The target is a ModE family transcriptional regulator from a Bacteroidota bacterium.

Target sequence: MKRKEIRFRCWVDVDGERFFGPGPAQLLRLIEETGSISRAAQAMGMSYRKAWDIVDNVNTRGSKPFVIAQKGGQRGGGAQLTETGKKALVAYEKLAGKIEKIVRVEKALLKLI

Starting binder sequence: SNGSFFIRADFEEALREYAEELGPPAAAERLEELLAISEGDEAAQKRLHRRFLEELKEVDANEDDDDWF

Predicted structure:
């Protein structure tokens, strides 16, 4: 008997360009948890360069910066999410959760394959 | 600046992580030396960080933007 599962991705475009999706969201969650862009990237197997590209993108193309340098660090500081970055992350996670609930109860397509 | 920032501790950690992958030999150690002698010159340190990101493009040439979106 085959295992069948609907998978989905959701993301936000800004001016027709990809802006915020599952990858950037995971990176921001890990930055919040670790205080470090480098360690967040390592945790998800992402290169340091790509992590910085994502951070630069969300900071320049969003309404306000999402990630800033942590003030007062003894070892040259760290990274933290701004208020806007935290709210955006939570809002995205809530949206993805709502879509997952809809997808989880969808049976019609699976019955036909 | 508003759209650009620098985190020295993260940069130093990344230099250690990529030390063997950078070319030429000891490039990561050289960037760390330049970072130390530029103490107090944030603009110079930001330029070193951008130089590092450029060098990583050769290391990460096969990484696709869609892989991480």
């Amino acid at each position: 008997m085959k295992r069948k599962e609907i998978r989905f991705r959701c993301w936000v475009d800004v001016d027709g360009e990809r802006f915020f999706g599952p990858g950037p969201a995971q990176l921001l969650r890990l930055i919040e948890e670790t205080g470090s862009i480098s360690r967040a990237a390592q945790a998800m197997g992402m290169s340091y360069r790509k992590a910085w590209d994502i951070v630069d993108n969300v900071n320049t193309r969003g309404s306000k910066p999402f990630v800033i340098a942590q003030k007062g660090g003894q070892r040259g500081g760290g990274a933290q999410l701004t208020e806007t970055g935290k709210k955006a992350l939570v809002a995205y996670e809530k949206l993805a959760g709502k879509i997952e609930k809809i997808v989880r109860v969808e049976k019609a397509l699976l019955k036909l394959i | 600046s508003n759209g650009s920032f620098f985190i020295r501790a993260d940069f130093e950690e990344a230099l250690r992580e990529y030390a063997e992958e950078l070319g030429p030999p000891a490039a990561a150690e050289r960037l760390e030396e330049l970072l130390a002698i530029s103490e107090g010159d944030e603009a110079a340190q930001k330029r070193l960080h951008r130089r590092f990101l450029e060098e990583l493009k050769e290391v990460d040439a096969n990484e696709d933007d869609d892989d991480w979106f």

All structures and binding effects described here are computed predictions, not laboratory measurements.

## Variant 1: E13T

Binder E13, in the first helix, lies against target S38 and R39 and forms a salt bridge with R39. Can threonine take its place?

Result: The variant ranks worse than the starting design, which remains the baseline. No reliable binding mode emerges, but threonine is short and neutral, so losing the charge pair is a likely cause.

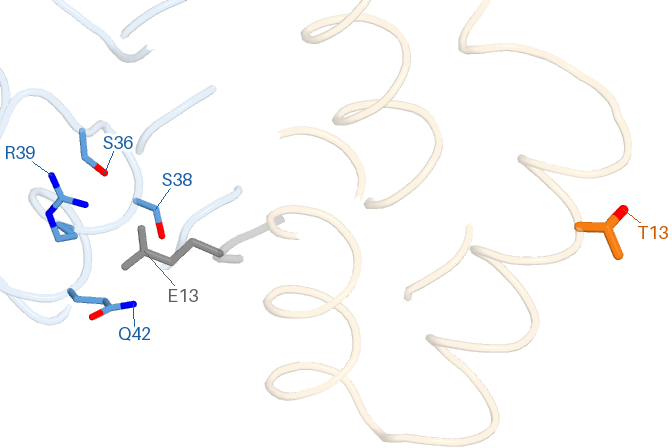
E13T overlaid on the baseline pose near target S38 and R39, with the old side chain gray, the new one orange and target residues blue. Only one of the repeated predictions is pictured each time, with dashes for its possible hydrogen bonds; a bond that most other predictions lack is treated as absent in the text.

## Variant 2: W68I

Binder W68, in the C-terminal loop, rests against target M44, G45, M46 and K50. What happens with isoleucine here?

Result: Predicted binding is far weaker, and the binder's placement becomes uncertain. Isoleucine is also hydrophobic, but probably cannot cover the surface that the broad indole ring does.

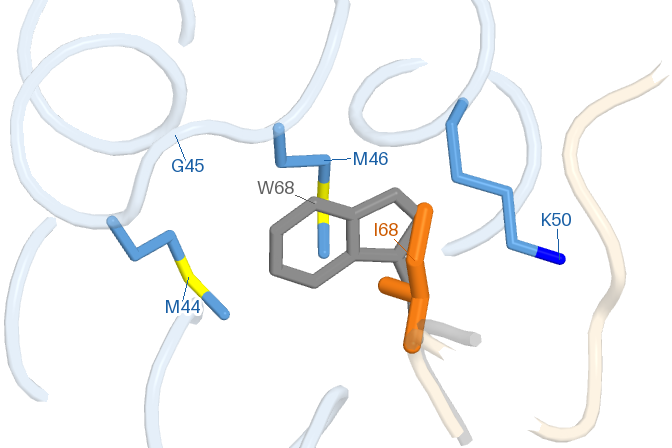
W68I beside target M44, G45, M46 and K50.

## Variant 3: E13K

Lysine replaces the binder glutamate that touches target S38 and pairs with R39. How does reversing the charge affect the complex?

Result: The variant ranks far worse, with no dependable bound structure. Lysine presumably turns attraction to R39 into repulsion, which would explain a larger penalty than threonine's.

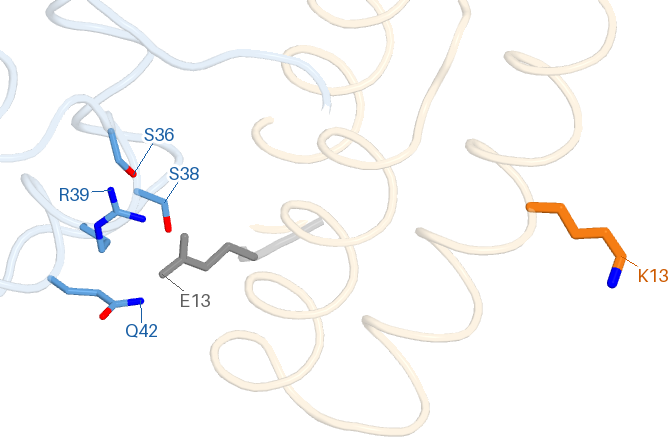
E13K overlaid on the baseline pose, with target S36, S38, R39 and Q42.

## Variant 4: N2Y

Binder N2, in the N-terminal loop, has no consistent contact with the target. What does a tyrosine do there?

Result: The ranking is about the same, and the baseline stands. Y2 reaches target D56, T60 and P65, but extra contact from a possibly mobile chain end seems to count for little.

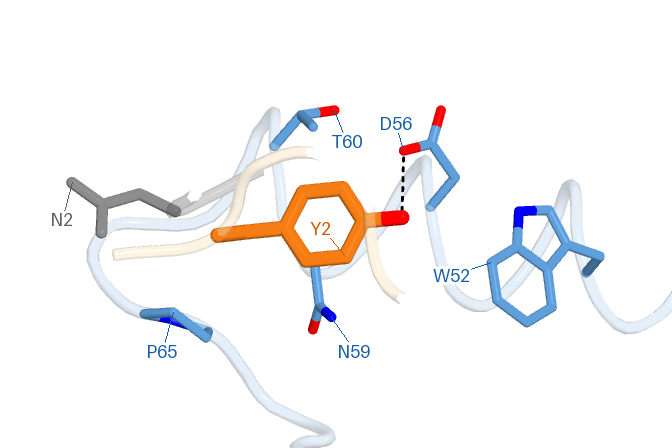
N2Y near target D56, T60 and P65.

## Variant 5: D10L

Binder D10, in the first helix, sits against target I37 and S38, hydrogen bonding to their backbone and to S36. Does leucine suit this site?

Result: The substitution is predicted to destabilize the complex greatly, and no trustworthy pose is found. Leucine's side chain cannot hydrogen bond, so it would likely leave these polar target groups without a partner.

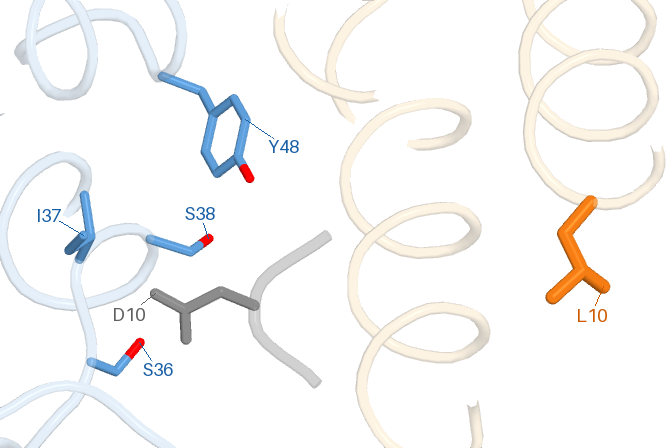
D10L overlaid on the baseline pose near target S36, I37 and S38.

## Variant 6: E17Y

Binder E17, farther along the first helix, touches target Q42. How does tyrosine compare?

Result: Predicted binding is stronger, and E17Y joins the baseline. Y17 touches the same Q42. With no new partner to explain the gain, one possibility is that a flat ring covers the glutamine better than a flexible, charged side chain.

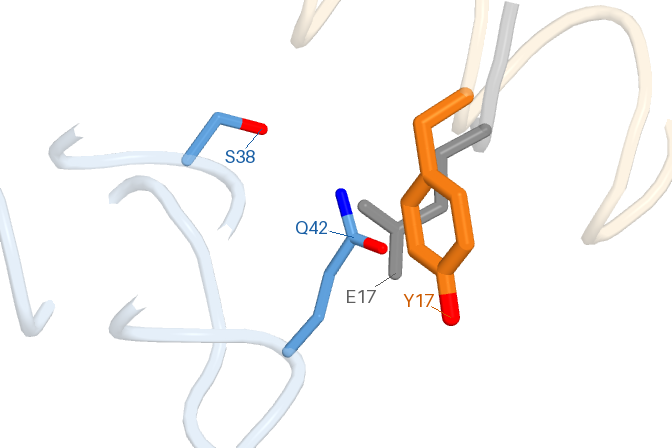
E17Y with target S38 and Q42.

## Variant 7: F5V

In the current baseline, binder loop residue F5 contacts target I37, W52, V55, D56 and V67, and its backbone hydrogen bonds to W52. What follows from shrinking it to valine?

Result: Predicted binding is essentially unchanged, and F5 stays. V5 gives up the ring's contacts, touches target I68 instead and keeps the backbone hydrogen bond. That bond may matter more here than side-chain size.

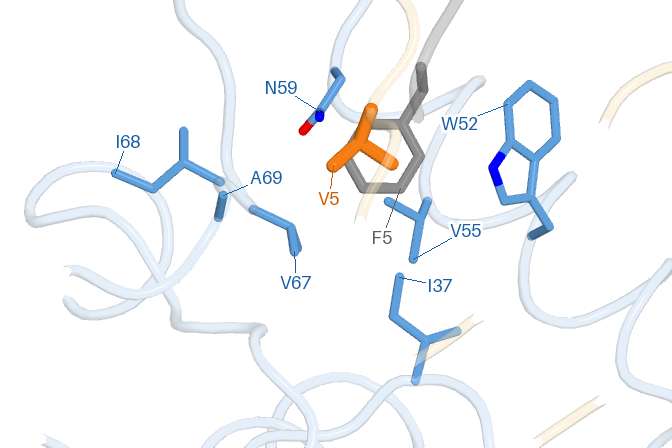
F5V among target I37, W52, V55, V67 and I68.

## Variant 8: I7N

Binder I7, in the same loop, lies against target A69, G78 and A79. What is the effect of a polar asparagine?

Result: The variant ranks better and becomes the baseline, now carrying E17Y and I7N. N7 touches only G78, while binder F5 shifts its side-chain contacts from target W52 and D56 to I68, A69 and A79. Binder E13 also loses a hydrogen bond to target S36. The gain may come from the loop resettling, with F5 taking over surface that isoleucine had occupied.

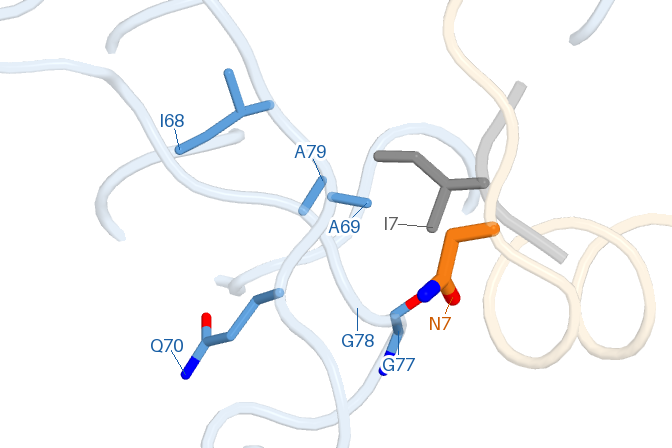
I7N near target A69, G78 and A79.

## Variant 9: K57Q

Binder K57, in the third helix, rests against target R49. Does a neutral glutamine change anything?

Result: The variant ranks about level with the baseline and is not adopted. Q57 keeps the contact and adds a hydrogen bond to R49. This may add little because binder D60 already gives that arginine a charged partner.

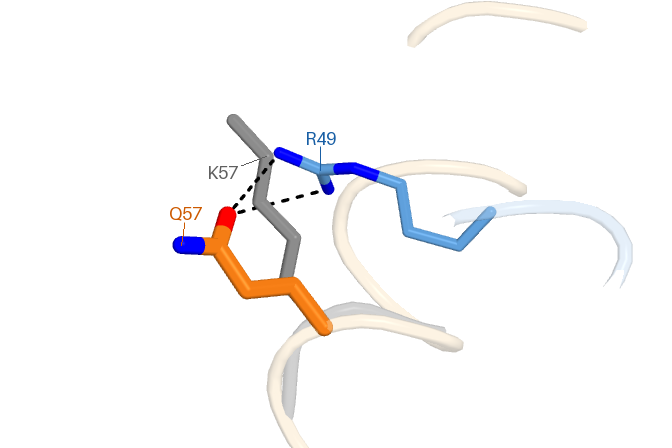
K57Q next to target R49.

## Variant 10: D10M

Binder D10 still touches target I37 and hydrogen bonds to S36 and the backbone of I37 and S38. How does flexible methionine fare?

Result: Predicted binding is much weaker. M10 makes none of those bonds and instead contacts target W52, G78 and A79. Binder F5 trades its backbone hydrogen bond to W52 for side-chain contact and leaves I68 and A69, while binder N7 reaches A69 and E13 regains its bond to S36. These rearrangements apparently cannot make up for the aspartate's hydrogen bonds.

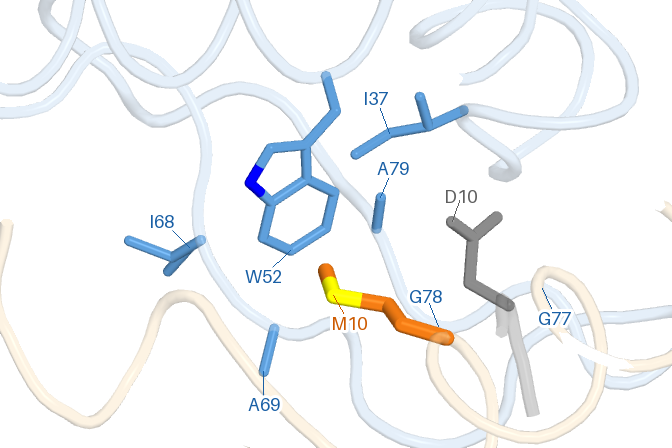
D10M with target I37, W52, G78 and A79.

## Variant 11: D10R

Can arginine, long and positively charged, replace binder D10 at the target's S36, I37 and S38?

Result: It ranks far worse, and the bound arrangement is uncertain. Backbone NH groups at the start of a helix, as at target I37 and S38, favor a hydrogen-bond acceptor. Arginine, leucine and methionine all lack aspartate's compact carboxylate, which plausibly explains their shared outcome.

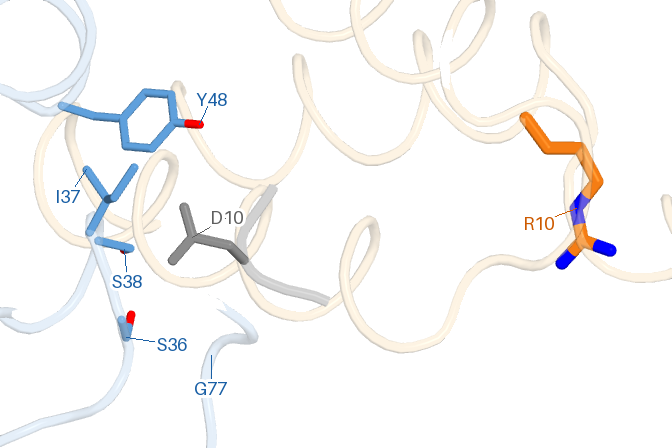
D10R overlaid on the baseline pose near target S36, I37 and S38.

## Variant 12: H49V

Binder H49, in the third helix, hydrogen bonds to target Y48 and nestles against both Y48 and W52. What does valine do in its place?

Result: H49V is predicted to destabilize the complex severely, leaving no well-defined pose. Valine lacks both the ring and its hydrogen-bonding nitrogens, and it suits helices poorly. This variant cannot separate those possible causes.

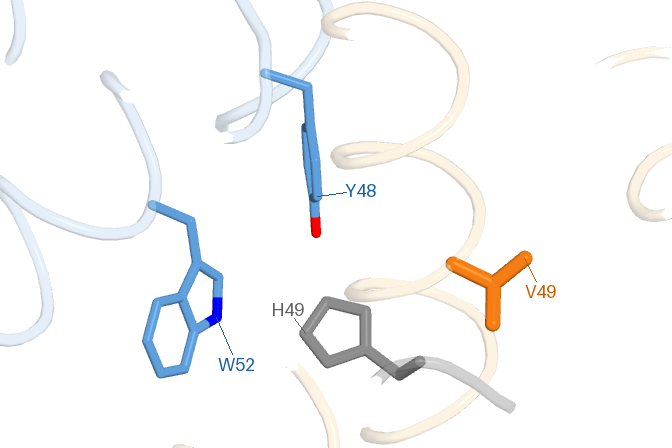
H49V overlaid on the baseline pose beside target Y48 and W52.

## Variant 13: E13Q

Binder E13 now touches target S38 and R39, with a salt bridge to R39 and a hydrogen bond to Q42. Is glutamine, similar in shape but neutral, equivalent?

Result: Predicted binding is weaker. Q13 still lies against S38 and R39, but both the salt bridge and the hydrogen bond disappear. Together with threonine and lysine, this suggests that the position needs negative charge as well as reach.

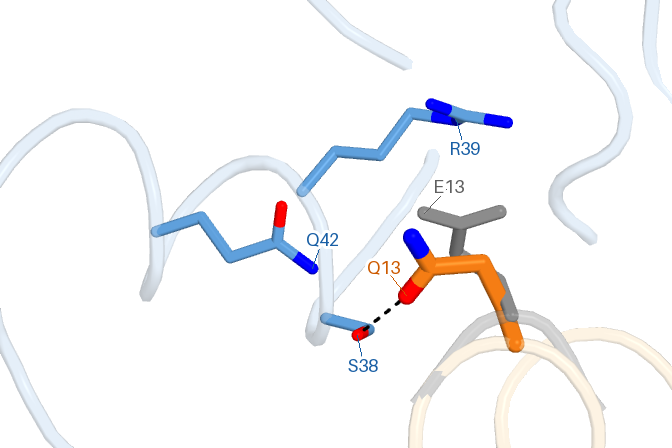
E13Q with target S38, R39 and Q42.

## Variant 14: D65Y

Binder D65, in the C-terminal loop, forms a salt bridge with target K50. What comes of substituting tyrosine?

Result: The ranking hardly moves, and D65 stays. Y65 only grazes target K50 and I54. The lost salt bridge may be exposed to water and worth little, unlike the one made by binder E13.

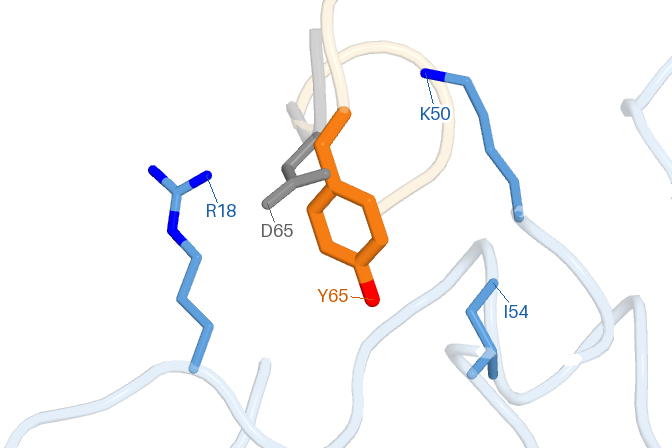
D65Y near target R18, K50 and I54.

## Variant 15: L22K

Binder L22 sits in the loop after the first helix and makes no lasting target contact. Does lysine make a difference?

Result: L22K is predicted to stabilize the complex and enters the baseline. K22 does not engage the target either, and binder F52 loses its contact with target Y48. The contacts do not explain the gain, though an effect on the binder's own fold is possible.

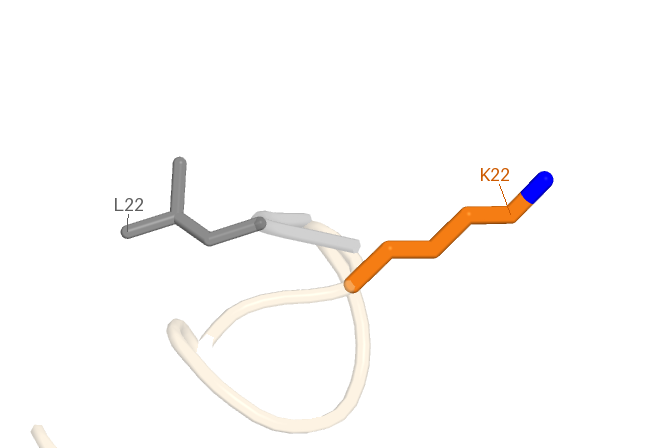
L22K, with no target residue close enough to be drawn.

## Variant 16: E58K

Binder E58, in the third helix, has no persistent partner on the target. How does a charge reversal play out here?

Result: Predicted binding stays about the same, so the baseline is retained. K58 also remains clear of the target, which probably makes its charge unimportant to the interface.

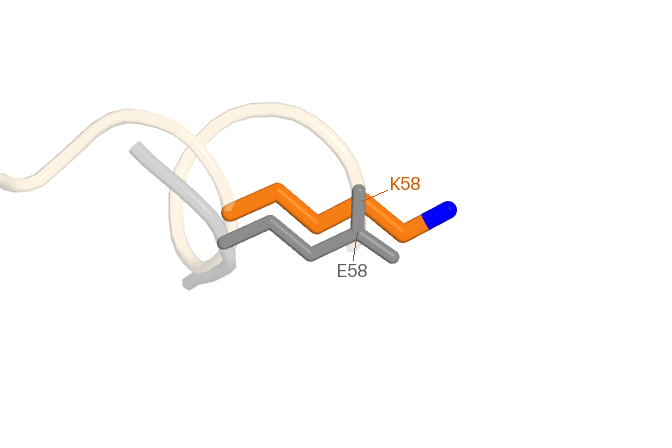
E58K, with no target residue near enough to be shown.

## What the target wants from a binder

The best design carries I7N, E17Y and L22K. It ranks far better than the start, and its interface is predicted with confidence.

Final binder sequence: SNGSFFNRADFEEALRYYAEEKGPPAAAERLEELLAISEGDEAAQKRLHRRFLEELKEVDANEDDDDWF

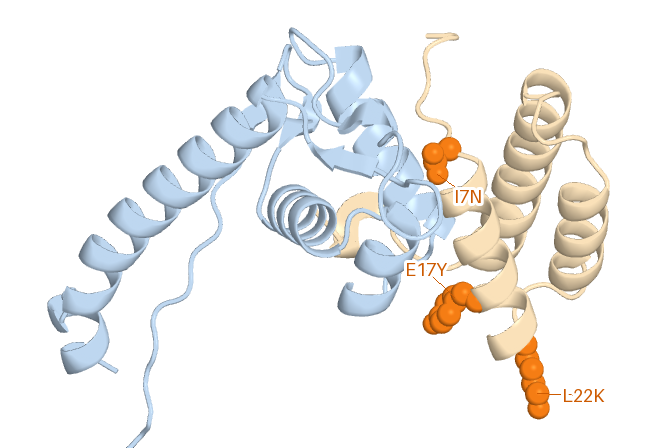
The final complex, with the target pale blue, the binder pale orange and the side chains that differ from the start as orange spheres.

In the binder's first helix, the predictions favor aspartate at position 10, hydrogen bonding to target S36 and the backbone of I37 and S38, and glutamate at 13, pairing with target R39. They also favor ring side chains: histidine at binder position 49 against target Y48 and W52, tryptophan at 68 over target M44 to M46 and K50, and tyrosine at 17 beside target Q42. Asparagine is preferred to isoleucine at binder position 7, and lysine to leucine at 22, both perhaps for indirect reasons.

Other parts of the modelled interface go untested. Binder Y18, L53 and L56 surround target Y48, binder D60 and D66 pair with target R49 and R18 respectively, and binder F69 sits among target W11, F19, F20 and P24.

The predictions argue against hydrophobic or positive side chains at binder position 10, neutral or positive ones at 13, and smaller branched replacements for the rings at 49 and 68. Binder positions 2, 5, 57, 58 and 65 tolerate the substitutions tried, and an added contact alone does not guarantee stronger predicted binding.